# Interface swaps in an antibody Fv against a GNAT acetyltransferase

The target was a GNAT family N-acetyltransferase from Gammaproteobacteria. The site spanned neighbouring strands, their flanking turns and one face of a helix, combining a hydrophobic patch with exposed backbone groups and a lysine side chain.

Target sequence: MEHQNNVLSNIKINAISWEQTMPIRHRVLWPDKPPEFCHIDGDAEAMHFGAFVNEILVCVASIYVDKNKARLRKFATDTSYQGQGVGSIMLNHIVQYLKKIQTEFFWCDARESALGIYQKLGMKKCSERFYKADVAYFKMELAL

Starting design: VH: QITLKESGPTLVKPTQTLTLTCTFSGFSLNSPFGINSWIRQPPGKALEWLASIGARDKKAYNPSLKSRLTVTKDTSKNQVVLTMTNMDPVDTATYYCAREEGNGFGYWGQGTLVTVSS VL: DIQMTQSPSSLSTSVGDRVTITCRASQDIGIYLAWYQQKPGKAPKLLIYDAKHLQSGVASRFSGSGSGTDFTFTISSLQPEDVATYFCQQTLKFPETFGQGTKLEIK

Heavy- and light-chain residues carry the prefixes H: and L:, target residues have none, and numbering is sequential along each chain. Every structure was modelled, and every effect on binding was judged computationally from the predicted interface rather than measured.

In the starting design, H:F33 of CDR-H1 lay against the hydrophobic patch of A15, M47, F49 and Y97. H:E100 and L:E96 formed salt bridges with K100, and L:F94 rested against the same lysine. L:Y49, L:K52 and L:H53 made hydrogen bonds along the stretch from S9 to N14.

## 1. H:S31->Y

The swap H:S31->Y in CDR-H1 gave a predicted gain over the starting design. Serine had made no steady contact, whereas the longer tyrosine grazed I16, A44 and A46. Elsewhere, L:Y49 lost its packing against K12. The ring may have covered a little more surface at the rim, but such light contacts did not clearly explain the gain. The swap was carried forward.

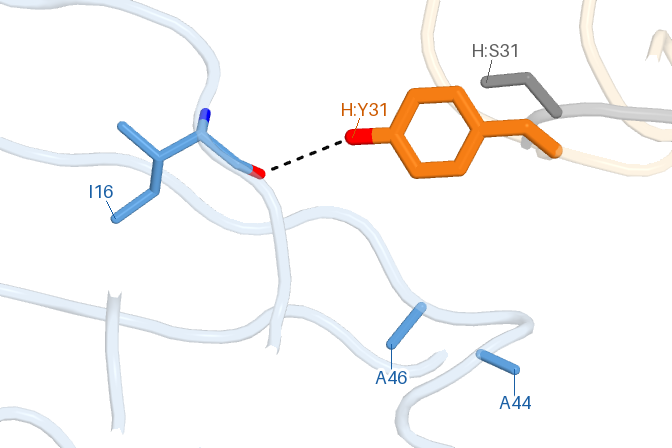
H:S31->Y beside I16, A44 and A46, with the old side chain in gray, the new one in orange and target residues in blue. Here and below, any dashes link polar atoms that lie close in one sampled model; some don't hold up in repeat predictions, and the text doesn't count them.

## 2. H:P32->Q and H:A60->F

Computed binding went up when H:P32->Q and H:A60->F were added. Proline had rested against E45 and A46; glutamine stayed against E45 and formed a backbone-to-backbone hydrogen bond with it. In CDR-H2, phenylalanine reached I101 and Q102, where alanine had made no lasting contact, and back in CDR-H1, H:Y31 settled against E45. A less constrained backbone and added hydrophobic contact were both plausible contributors. Both swaps were kept.

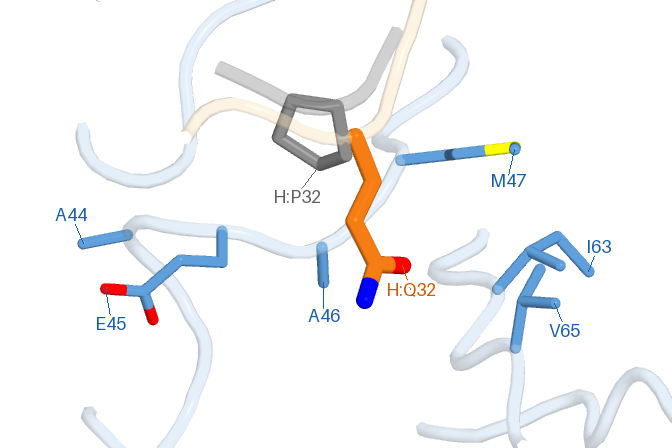
H:P32->Q with target residues A44 to M47, I63 and V65.

## 3. H:F33->L

H:F33->L was predicted to be tolerated, ranking about level with the best design so far. Leucine retained the contacts with A15, M47 and F49 but gave up H48 and Y97. H:Y31 gained a hydrogen bond to the I16 backbone, while H:R56 lost one to that of V65. A smaller hydrophobic side chain apparently covered enough of the patch. Phenylalanine was retained.

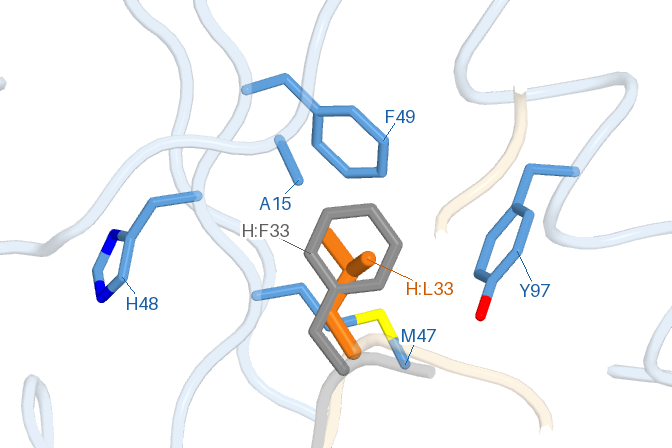
H:F33->L among A15, M47, H48, F49 and Y97.

## 4. H:E100->D

Shortening an acidic residue in CDR-H3 with H:E100->D left computed binding about the same. In the best design so far, glutamate only brushed Y97 and K100, whereas aspartate formed a salt bridge with K100. H:I35 also gained contact with K100, and H:K58 with Q102. Either acid seemed to suit this position, and the swap was not kept.

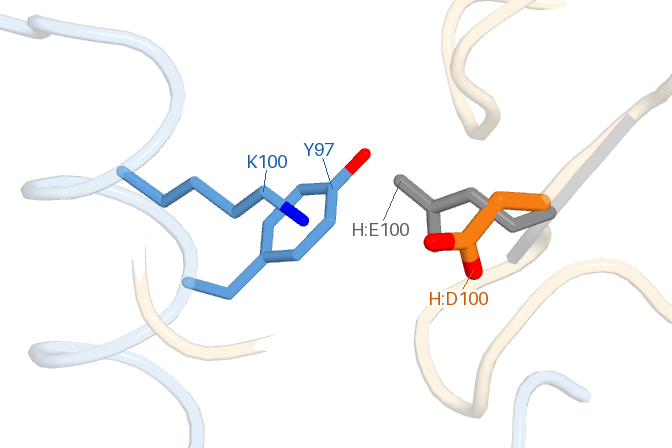
H:E100->D next to Y97 and K100.

## 5. H:G34->A and L:K93->Q

Together, H:G34->A and L:K93->Q were predicted to be advantageous. Alanine lost the backbone hydrogen bond that glycine had made to Y97, and glutamine in CDR-L3 skimmed K100 just as lysine had. L:Y32 gained a hydrogen bond to H93 and L:Y49 regained K12, while H:Q32 picked up A46 but lost its backbone bond to E45.

Removing a positive charge near K100 may have helped, as may stiffening CDR-H1, but the contacts did not settle the cause. The variant became the best design so far.

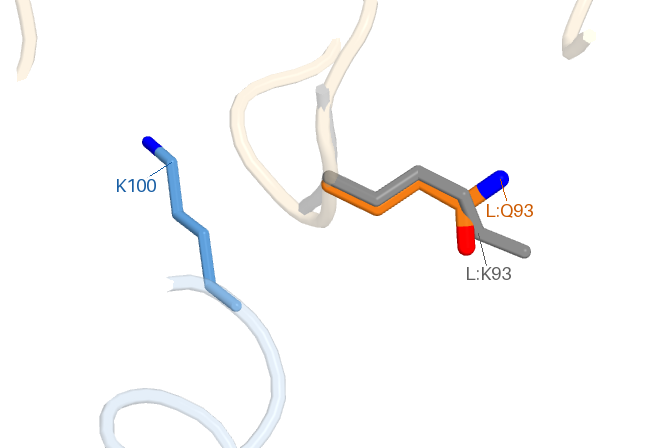
L:K93->Q beside K100.

## 6. L:Y49->W and L:L92->N

A large predicted loss followed L:Y49->W and L:L92->N. The framework tyrosine had lain against K12 and hydrogen-bonded to N14, while the CDR-L3 leucine had only grazed Q96 and K100. The variant could not be placed reliably on the target, so its contacts were unknown. Tryptophan is bulkier and lacks the tyrosine hydroxyl, which may have mattered, although either swap could have been responsible. Both were dropped.

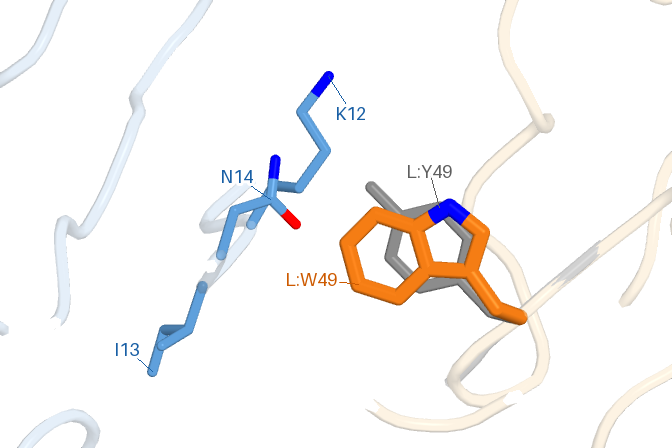
L:Y49->W near K12, I13 and N14, with the variant laid onto the earlier design's pose.

## 7. H:N103->F and L:E96->A

Computed binding held roughly steady with H:N103->F and L:E96->A. In CDR-H3, asparagine's hydrogen bond to the I13 backbone gave way to phenylalanine packing against H93, Q96, Y97 and K100 on the helix. In CDR-L3, alanine removed a salt bridge to K100. The new packing may have offset the lost polar contacts, or those contacts may have contributed little. Neither swap was adopted.

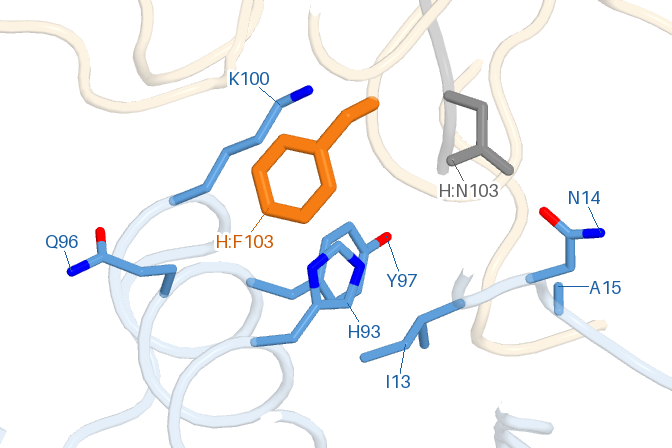
H:N103->F with I13 to A15, H93, Q96, Y97 and K100.

## 8. L:H53->M and L:F94->D

The pair L:H53->M and L:F94->D was predicted to be severely damaging. Histidine had hydrogen-bonded to the I11 backbone and leaned on K12, and phenylalanine had covered K100. No dependable model of the new complex emerged. Aspartate could complement the lysine's charge but would poorly replace a ring against its hydrocarbon stem. That explanation remained tentative because the histidine was removed too, and the pair was set aside.

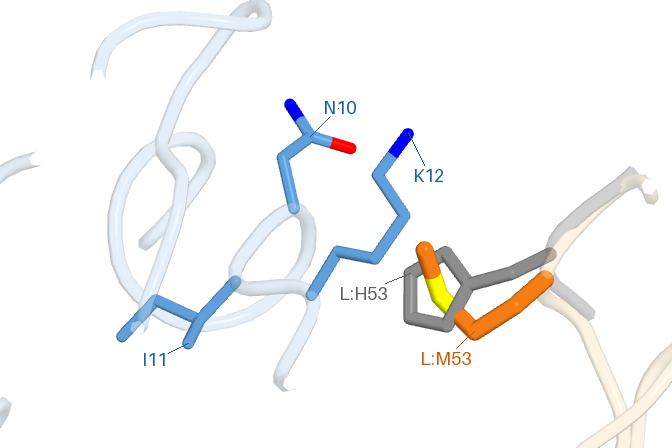
L:H53->M near N10, I11 and K12, with the variant superimposed on the earlier design's pose.

## 9. H:Y31->L and H:F33->E

With H:Y31->L and H:F33->E, computed binding went down sharply. Leucine contacted S17, replacing the tyrosine's light touch on A15. Glutamate stayed against A15 and M47 and made a backbone hydrogen bond to Y97, but the ring's packing with H48, F49 and Y97 disappeared. Hydrogen bonds from L:Y32 to H93 and L:Y49 to N14 were also lost. A charge on the hydrophobic patch was a likely cause, though it was not tested alone. Neither swap was kept.

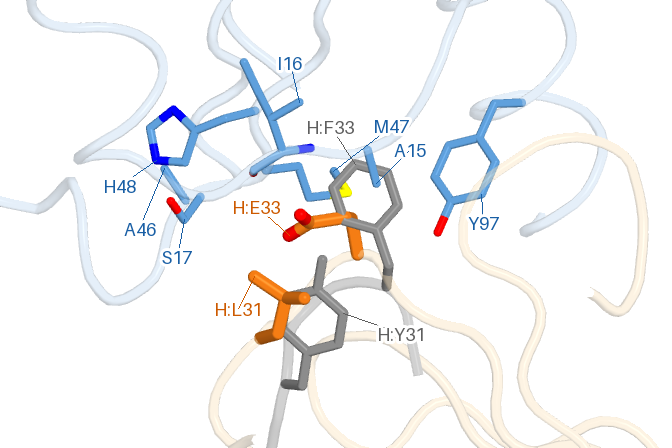
H:F33->E and H:Y31->L with A15 to S17, A46 to H48 and Y97.

## 10. L:H53->P

On its own, L:H53->P in CDR-L2 produced a predicted loss. Proline still touched K12 but lacked histidine's hydrogen bond to the I11 backbone, and L:Y49 came away from K12. Proline cannot donate a hydrogen bond and restricts the backbone, so either the missing bond or an altered loop could have contributed. Histidine stayed in place.

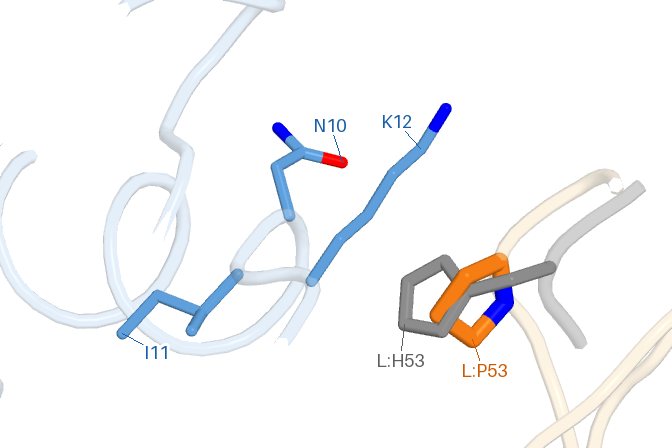
L:H53->P alongside N10, I11 and K12.

## 11. L:K52->R

The conservative swap L:K52->R made no appreciable difference to computed binding. Arginine reproduced lysine's hydrogen bond to the S9 backbone, suggesting that either long, basic donor could serve at this end of the site. The best design so far kept its lysine.

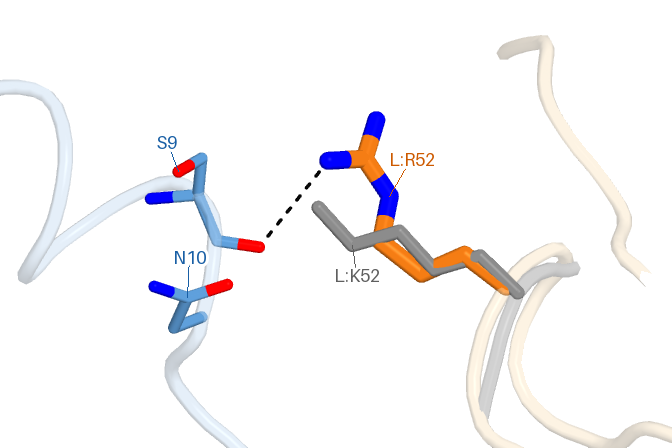
L:K52->R beside S9 and N10.

## 12. L:Y49->S and L:E96->D

Combining L:Y49->S with L:E96->D caused a large predicted loss. Serine kept neither the packing against K12 nor the hydrogen bond to N14, whereas aspartate preserved the salt bridge to K100. H:F33 also lost contact with H48, and L:Y32 its bond to H93. Since even alanine had been tolerated in place of L:E96 in trial 7, the missing tyrosine was the likelier cause, although neither trial isolated a swap. The pair was discarded.

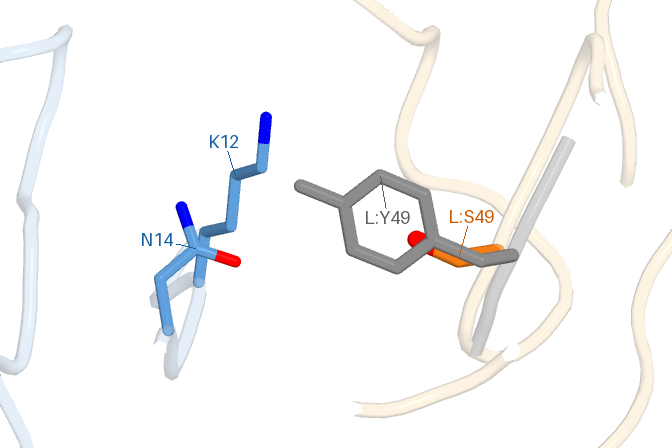
L:Y49->S with K12 and N14.

## 13. H:Q32->P and L:H53->N

H:Q32->P, which restored the starting residue, was paired with L:H53->N, and the combination was predicted to be tolerated. Proline kept contact with E45 and A46 but not M47. Asparagine touched K12 without bonding to I11, and L:Y49 lost K12, much as in trial 10. This hinted that the loss with L:H53->P owed more to backbone restriction than to those missing contacts. The best design so far was unchanged.

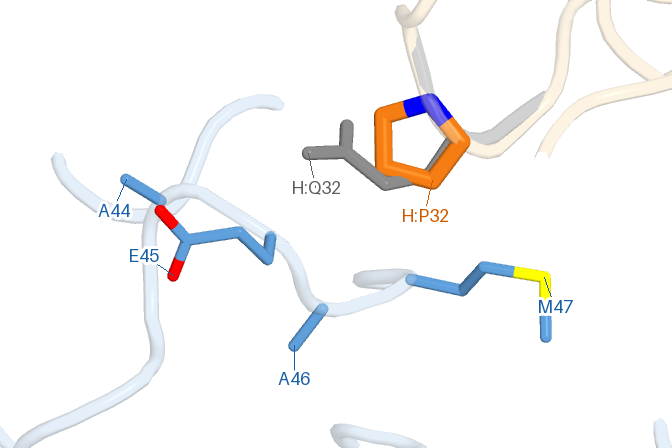
H:Q32->P beside A44, E45, A46 and M47.

## 14. H:F33->W and L:Q93->K

Computed binding went far down with H:F33->W and L:Q93->K. Tryptophan covered most of the same patch, reached N14 and added hydrogen bonds with H48 and Y97. Lysine, like glutamine, hardly met K100. Elsewhere, H:Q32 lost A46 and L:Y32 its bond to H93.

The contacts did not account for so large a drop. The bigger ring may have strained the fit, and the restored positive charge may have been unfavorable near K100. Neither swap was carried forward.

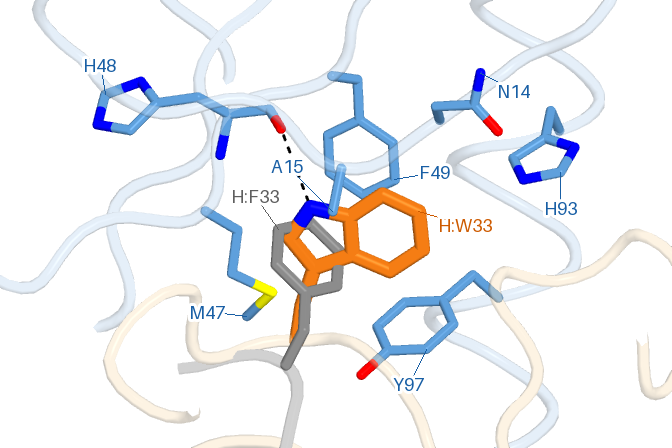
H:F33->W among N14, A15, M47 to F49, H93 and Y97.

## 15. H:Q32->V and H:N103->Y

The swaps H:Q32->V and H:N103->Y were predicted to be neutral together. Valine remained against A46 and M47 but left E45. Tyrosine lost asparagine's hydrogen bond to the I13 backbone and found no stable contact of its own. As in trial 7, that bond appeared dispensable. The swaps were not retained.

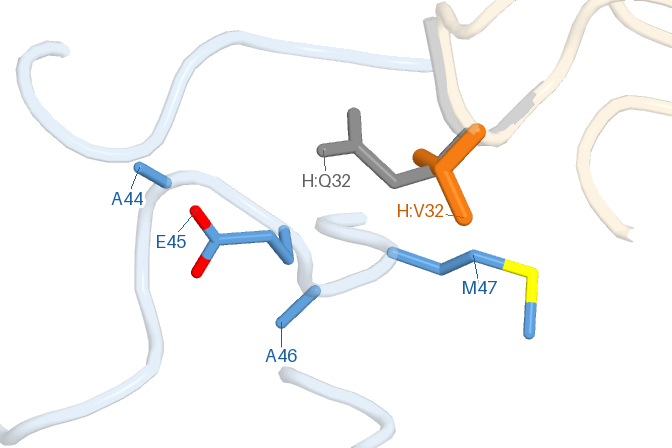
H:Q32->V next to A44, E45, A46 and M47.

## The final design and what the target favored

The best design overall came from trial 5 and carried H:S31->Y, H:P32->Q, H:G34->A, H:A60->F and L:K93->Q. It showed a large predicted gain over the start, with a confidently modelled interface.

Final design: VH: QITLKESGPTLVKPTQTLTLTCTFSGFSLNYQFAINSWIRQPPGKALEWLASIGARDKKFYNPSLKSRLTVTKDTSKNQVVLTMTNMDPVDTATYYCAREEGNGFGYWGQGTLVTVSS VL: DIQMTQSPSSLSTSVGDRVTITCRASQDIGIYLAWYQQKPGKAPKLLIYDAKHLQSGVASRFSGSGSGTDFTFTISSLQPEDVATYFCQQTLQFPETFGQGTKLEIK

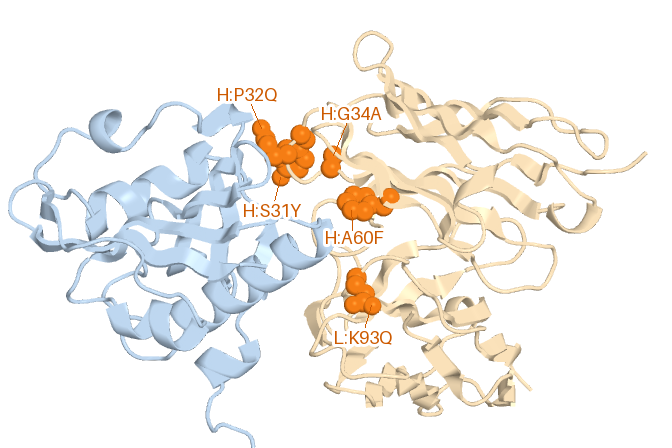
The final complex, with the target in pale blue, the binder in pale orange and side chains that differ from the start as orange spheres.

On the patch around A15, M47 and F49, the predictions favored a medium-sized hydrophobic residue at H:33, either phenylalanine or leucine. Along S9 to N14, they favored tyrosine at L:49, accepted lysine or arginine at L:52, and allowed histidine or, in one pairing, asparagine at L:53. Around K100, the preferred arrangement combined phenylalanine at L:94, acids at H:100 and L:96, and neutral glutamine at L:93, although the L:96 acid could be spared alongside H:F103.

Tyrosine at H:31 gave a predicted gain alone, whereas H:F60, H:A34 and L:Q93 entered only in pairs. H:32 and H:103 accepted varied side chains.

The predictions argued against proline at L:53. On the less certain evidence of paired swaps, they also disfavored glutamate or tryptophan at H:33, serine or tryptophan at L:49, and methionine at L:53 combined with aspartate at L:94. Added contacts alone were no assurance of better computed binding.